Scientist: The target is a nucleotidyltransferase from Archaeoglobaceae: MEKELKVIKEVILEIAEEHGIEVEKVVLFGSRARGDFKEDSDWDILIVTNERLDKNAKSKFILEVRREIVWKLEVPVDVIVVDSNKYGEYEQVYGSVIGQAASEGITV

The starting nanobody, numbered sequentially along its chain, is: QVQLVESGGGLVQAGGSLRLSCAASGFTVSDEDVAWYRQAPGKEREWVAAIRGDTGETKYADSVKGRFTISRDNAKNTVYLQMNSLKPEDTAVYYCYVYVDSNYWGQGTQVTVSA

Modelled complex:
Amino acid sequence: MEKELKVIKEVILEIAEEHGIEVEKVVLFGSRARGDFKEDSDWDILIVTNERLDKNAKSKFILEVRREIVWKLEVPVDVIVVDSNKYGEYEQVYGSVIGQAASEGITV
Amino acid sequence: QVQLVESGGGLVQAGGSLRLSCAASGFTVSDEDVAWYRQAPGKEREWVAAIRGDTGETKYADSVKGRFTISRDNAKNTVYLQMNSLKPEDTAVYYCYVYVDSNYWGQGTQVTVSA
């Protein structure tokens, strides 16, 4: 897991730099963060950006990050991007994806 | 609308060859990374090979490297897995996989390699 998390972080930070995006944090959540995963389980990743991205910029960033992580790790991955303000707004909201990531997640 | 349909599986003796096909619709195979996975009875699904959409670069699991070749025919919108020097441990259901807006899997094709 530690090796895979390093790859995930490196990919995210490299692509963020290419896009001019400042990343506040990266959170692993879901089964791999809880420790109840199978070897073929998805990686669930939340990326918190300093600035809000418009819809097109967000979609391009997610697609490129996901593609490169799946290529390198050879396992499907789900990537969600939110800005710092939205993360703060929902981190205490049970039932939300952000709340799940804040509660069970591992900062990468 | 995204669909993947595998074909070409069957029974083959050890040392033999098979070519699997993954006919794609709802996306263009040269725009996306397409992969083959396999699942043997009682085992977790494992990655086998992938072809990168933009570059055509290929990757292989160590267990199949040198024996399997992934390729594509863009005119037919189809991805292939040429399997040579087959071994009994290659026996599995083979699935093709793509992510477009979500994860899509084919229904699988059975490959059985007899000793």

All structures and binding effects discussed here are inferred by computation, not observed.

What does p.Arg52Tyr do in the binder's CDR2?

Colleague: The variant is predicted to bind far worse. Arg52 forms a salt bridge with target Glu68 and rests against target Trp71, although it lies near the like charge of target Arg67. Tyrosine yields no reliable model of the complex, perhaps because it cannot supply that bridge.

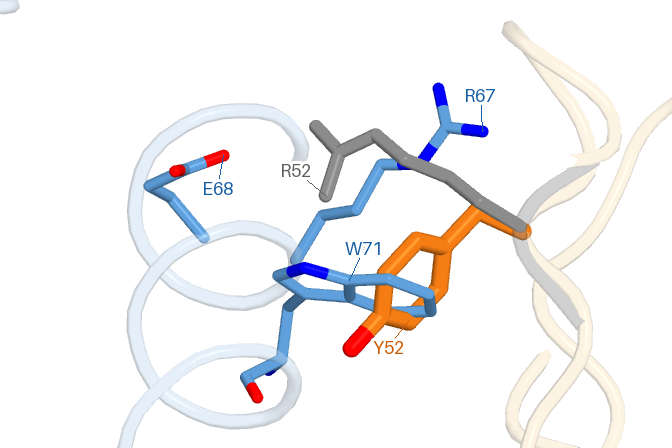
The p.Arg52Tyr variant is overlaid on the earlier pose, with the old side chain gray, the new one orange, and target Arg67, Glu68 and Trp71 blue. Here and below, any dashes link polar atoms that lie close in one sampled model; the discussion ignores those that don't recur across predictions.

Scientist: What about p.Arg52Trp, p.Asp54Gly and p.Thr58Lys together in that loop?

Colleague: Predicted binding is much worse, with no dependable placement. The salt bridges from Arg52 to target Glu68 and from Asp54 to target Arg67 are both forfeited, while Thr58 has no stable contact to lose. Their separate effects are unknown.

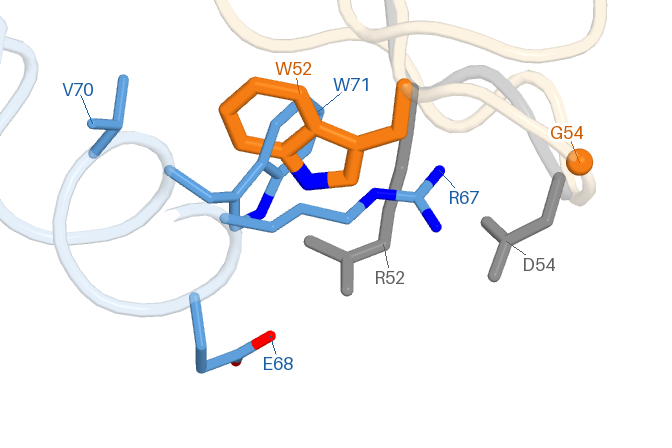
Substitutions p.Arg52Trp and p.Asp54Gly are overlaid on the earlier pose beside target Arg67, Glu68, Val70 and Trp71.

Scientist: And p.Asp54Phe alone?

Colleague: It is predicted to bind about as well, so the starting design stays. Phenylalanine only grazes target Arg67, which loses its salt bridges to binder Asp54 and Asp33. Other shifts may compensate: binder Glu32 now pairs with that arginine, binder Arg52 no longer crowds its charge, and binder Ala50 and Tyr99 gain contacts.

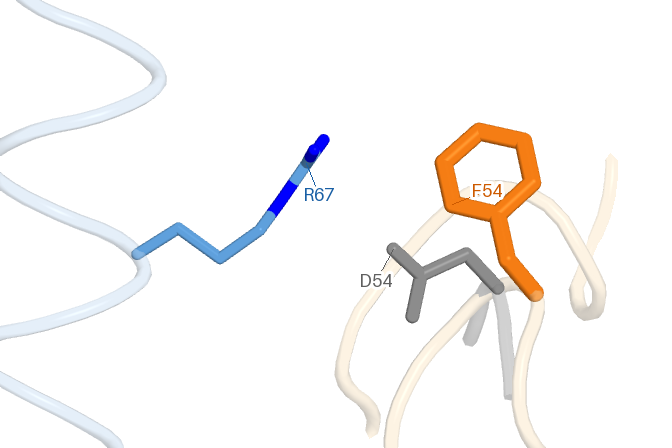
Substitution p.Asp54Phe is shown with target Arg67.

Scientist: How does p.Asp33Asn fare in CDR1?

Colleague: It is predicted to bind worse. Asp33 lies against target Arg67 in a salt bridge, whereas the asparagine variant has no trustworthy pose. Possibly asparagine gives up the charge without offering useful nonpolar surface in return.

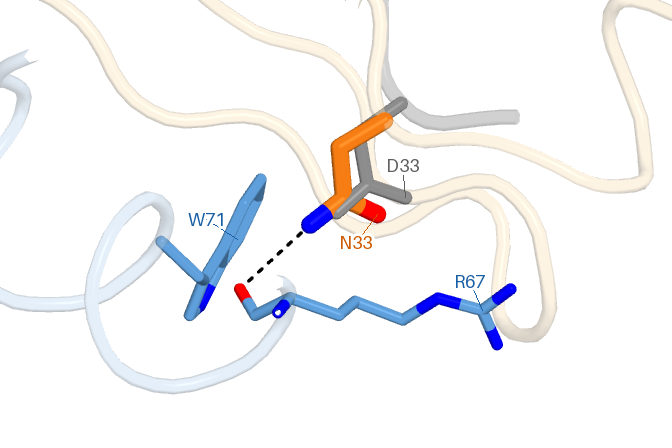
Target Arg67 and Trp71 appear beside p.Asp33Asn.

Scientist: What happens with p.Tyr99Arg in CDR3?

Colleague: The prediction is for worse binding. Tyr99 leans on target Arg66, so an arginine here could bring two positive charges together. That remains an inference, since the new arrangement is uncertain.

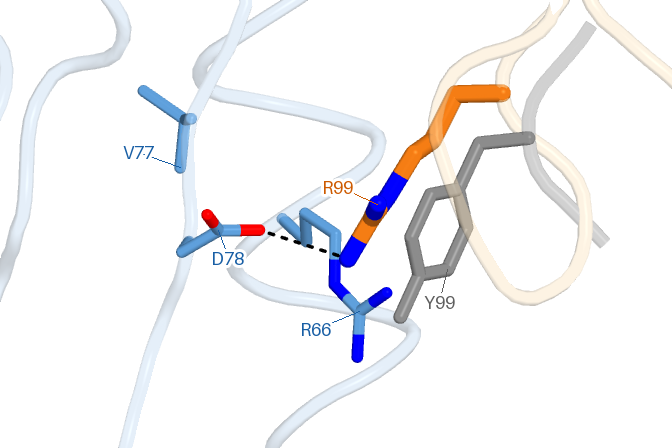
Substitution p.Tyr99Arg is drawn with target Arg66, Val77 and Asp78.

Scientist: The next trial combines p.Arg52Gln, p.Glu57Lys and p.Asn103Asp. What results?

Colleague: Far worse predicted binding, and no well-defined complex. Glutamine removes the charge that pairs with target Glu68, lysine reverses a CDR2 charge beside target Trp71, and aspartate replaces a CDR3 residue hydrogen-bonded to target Arg66. Any of them could contribute.

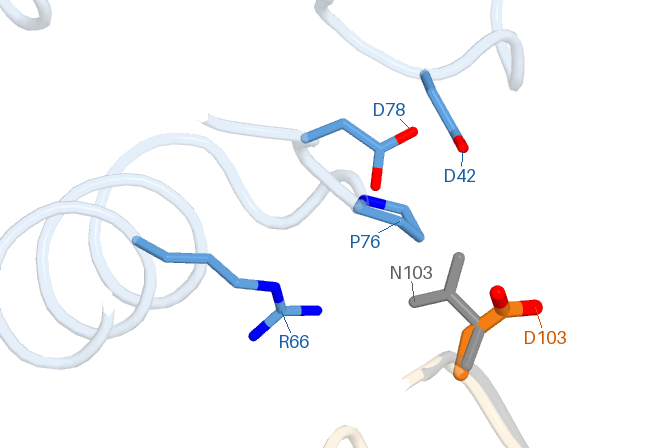
Substitution p.Asn103Asp is overlaid on the earlier pose with target Asp42, Arg66, Pro76 and Asp78.

Scientist: What about p.Tyr99Met?

Colleague: This design is predicted to bind better and becomes the current lead. Methionine keeps tyrosine's contact with target Arg66 and also reaches target Arg67. A flexible, uncharged side chain plausibly suits the hydrocarbon stems of these arginines better than a rigid ring or another positive charge.

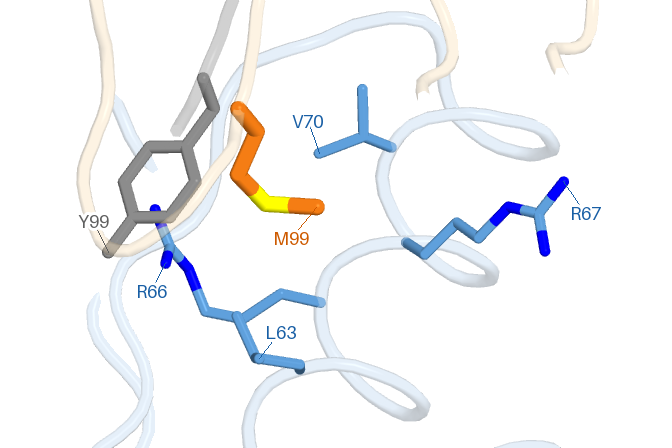
Substitution p.Tyr99Met appears with target Leu63, Arg66, Arg67 and Val70.

Scientist: What does p.Glu57Ser do to the current lead?

Colleague: Predicted binding is essentially unchanged, and the substitution is not kept. Glutamate rests against target Trp71 while the shorter serine just brushes it, suggesting that this contact contributes little.

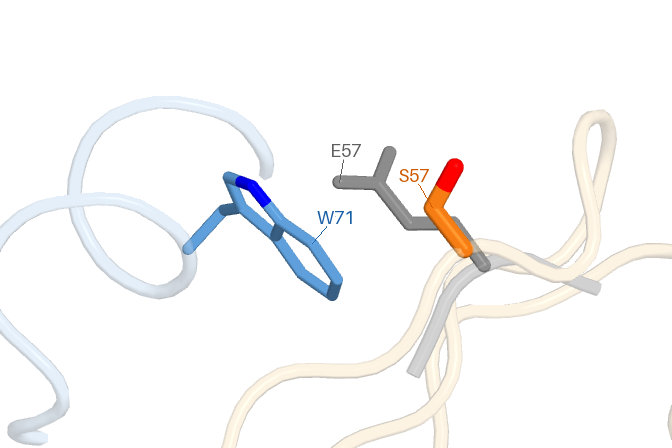
Substitution p.Glu57Ser is shown beside target Trp71.

Scientist: And p.Asp31Ile in CDR1 with p.Ala50Met and p.Gly53Pro in CDR2?

Colleague: The combination is predicted to bind better, so all three join Met99 in the current lead. Ala50 touches target Trp71, whereas the longer methionine covers target Val70 too, probably burying more of this hydrophobic helix surface. Position 31 has no lasting contact before or after, and proline loses glycine's faint touch on target Arg67. Binder Val100 and Ser102 also gain hydrogen bonds from their backbones to target Arg66. Methionine is a plausible contributor, but this trial does not isolate it.

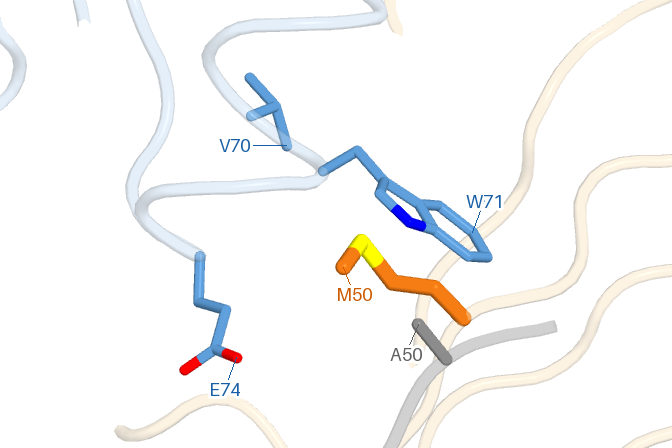
Target Val70, Trp71 and Glu74 are drawn with p.Ala50Met.

Scientist: How does p.Arg52Leu compare?

Colleague: It is predicted to bind far worse and cannot be placed reliably. In the current lead, Arg52 hydrogen-bonds to the backbone of target Arg67, besides engaging target Glu68 and Trp71. Leucine's side chain can make neither the hydrogen bond nor the salt bridge, so hydrophobic bulk alone seems insufficient.

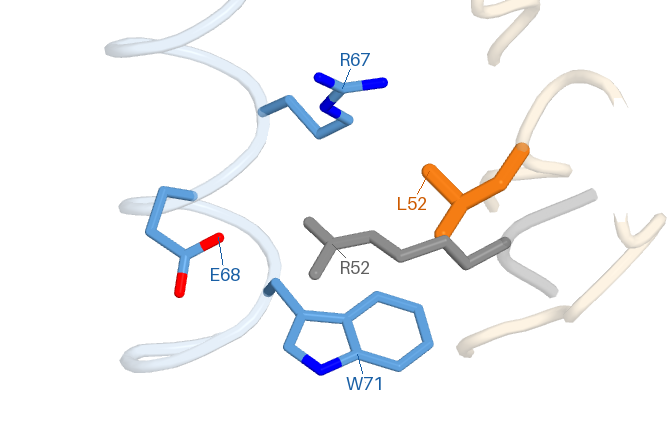
Substitution p.Arg52Leu is shown with target Arg67, Glu68 and Trp71.

Scientist: What does p.Glu57Ser do on this newer background?

Colleague: Predicted binding again hardly moves, and Glu57 stays. This time serine sits against target Trp71 as glutamate does, so neither length nor negative charge appears necessary.

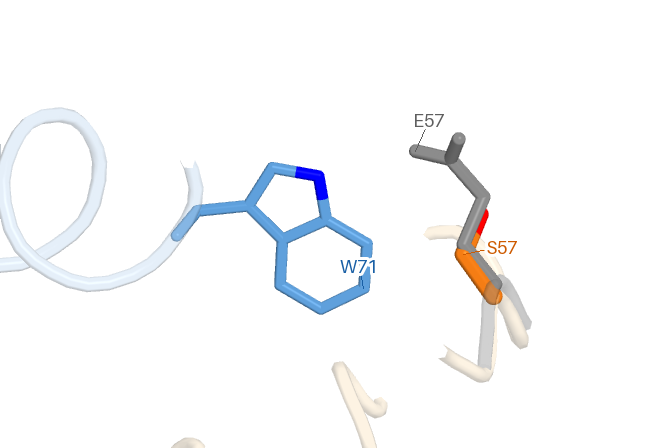
Target Trp71 appears next to p.Glu57Ser.

Scientist: What about p.Thr58Ser with p.Lys59Val in CDR2?

Colleague: Much worse binding is predicted, with the pose unresolved. Thr58 only skims target Trp71, but Lys59 lies against that residue, hydrogen-bonds to its backbone and forms a salt bridge with target Glu74. Short, neutral valine cannot do all this, making it the likelier cause, though the serine may matter too.

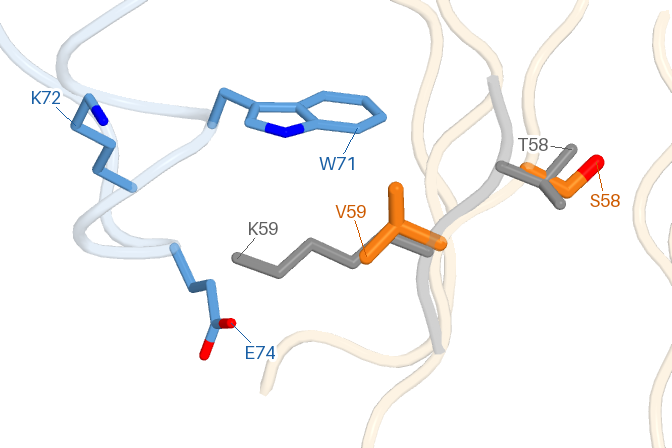
Substitutions p.Lys59Val and p.Thr58Ser are overlaid on the earlier pose near target Trp71, Lys72 and Glu74.

Scientist: And the combination of p.Asp54Ile, p.Lys59Arg and p.Asn103Phe?

Colleague: It is predicted to bind far worse. Isoleucine cannot form Asp54's salt bridge to target Arg67, and phenylalanine lacks the polar group of Asn103, which hydrogen-bonds to target Arg66 and Asp78. Arginine keeps Lys59's charge but changes its shape. Without a credible pose, the cause stays open.

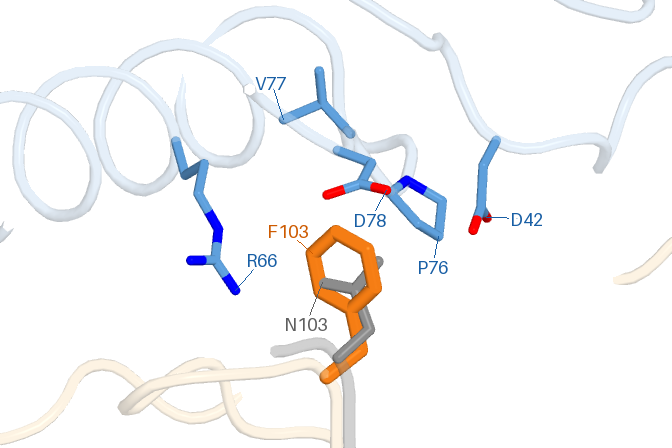
Substitution p.Asn103Phe is drawn with target Asp42, Arg66, Pro76, Val77 and Asp78.

Scientist: What follows from p.Met50Ala with p.Asp54Glu?

Colleague: Worse predicted binding, so the current lead stands. Glutamate preserves the salt bridge to target Arg67, while alanine keeps target Trp71 but no longer reaches target Val70. Binder Met99 loses that valine too, and binder Arg52 and Val100 lose hydrogen bonds. New contacts with target Leu63 and Asp40 apparently do not compensate. This fits a role for covering the valine, although both positions change.

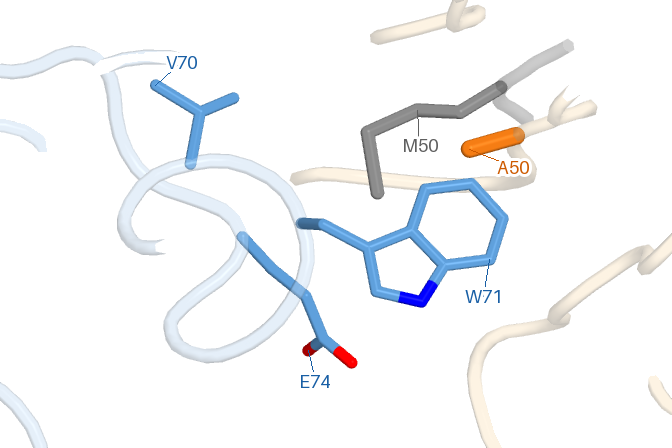
Substitution p.Met50Ala appears beside target Val70, Trp71 and Glu74.

Scientist: How do p.Glu32Asn and p.Asp33Leu fare in CDR1?

Colleague: With both, the nanobody is predicted to bind better, and they enter the current lead. Position 33 trades its salt bridge with target Arg67 for packing against target Val70, while position 32 loses a glancing contact with target Leu63. Binder Pro53 and Asp54 now settle against target Arg67, although Asp54 nears the like charge of target Glu68 and binder Arg52 loses its hydrogen bond to the target backbone. Leucine may offer the nonpolar surface that Asn33 lacks, but the gain belongs to the pair.

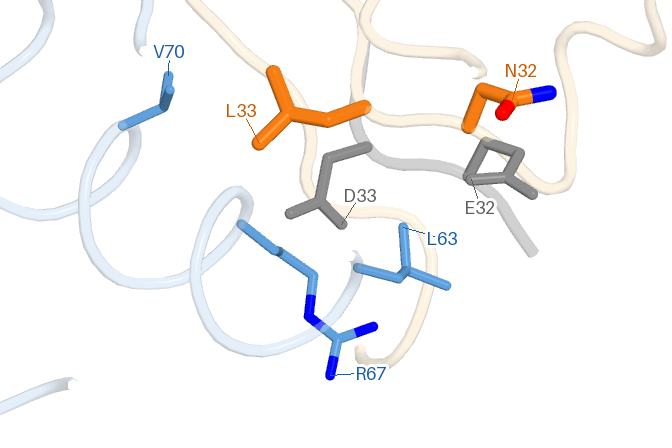
Substitutions p.Asp33Leu and p.Glu32Asn are shown with target Leu63, Arg67 and Val70.

Scientist: What about p.Arg52Gly with p.Asn103Phe?

Colleague: That pair is predicted to bind far worse, and no convincing complex emerges. Glycine removes the side chain engaging target Glu68 and Trp71, while phenylalanine removes the amide beside target Arg66 and Asp78. Either loss could matter.

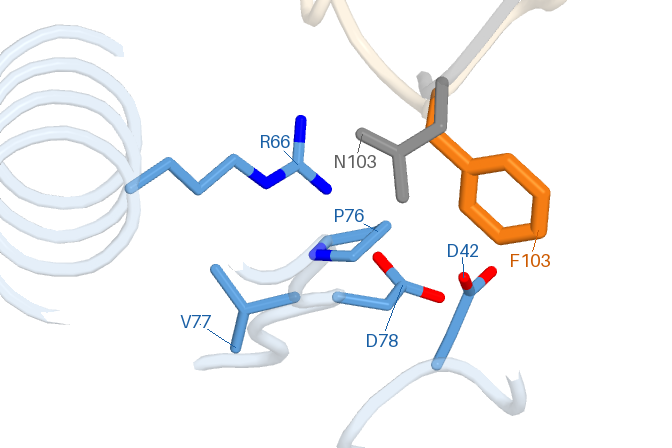
Target Asp42, Arg66, Pro76, Val77 and Asp78 are shown around p.Asn103Phe.

Scientist: Which design comes out best overall?

Colleague: The one carrying p.Asp31Ile, p.Glu32Asn, p.Asp33Leu, p.Ala50Met, p.Gly53Pro and p.Tyr99Met. It is predicted to bind far better than the start, with a confidently modelled interface. Its sequence is: QVQLVESGGGLVQAGGSLRLSCAASGFTVSINLVAWYRQAPGKEREWVAMIRPDTGETKYADSVKGRFTISRDNAKNTVYLQMNSLKPEDTAVYYCYVMVDSNYWGQGTQVTVSA

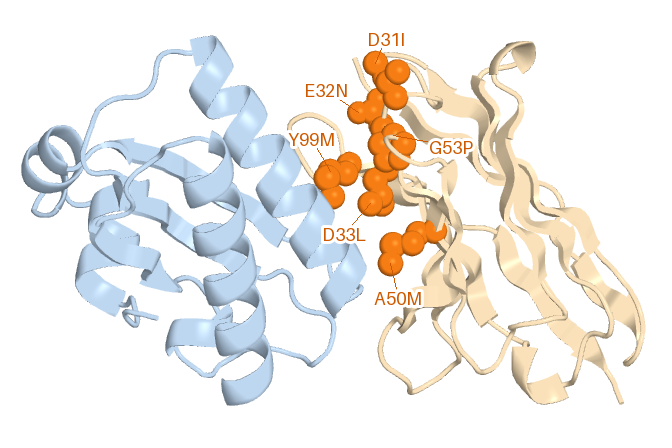
The whole final complex shows the target in pale blue, the binder in pale orange and the side chains that differ from the start as orange spheres.

Scientist: So what does this target want from a binder?

Colleague: The predictions favor nonpolar side chains around target Val70, supplied by binder Leu33, Met50 and Met99, though only Met99 is tested alone. They also favor keeping binder Arg52 and Lys59, whose long, positive side chains lie against target Trp71 and pair with target Glu68 and Glu74, respectively. Polar Asn103 links the binder to target Arg66 and Asp78, but its support, like that for Lys59, comes from combined substitutions. The binder's framework adds untested contacts through Tyr37, Glu44, Arg45, Trp47 and Trp105.

The binder appears to tolerate serine at 57 and, in the starting design, phenylalanine at 54. The predictions argue against arginine at 99, asparagine at 33 and, most consistently, replacing Arg52.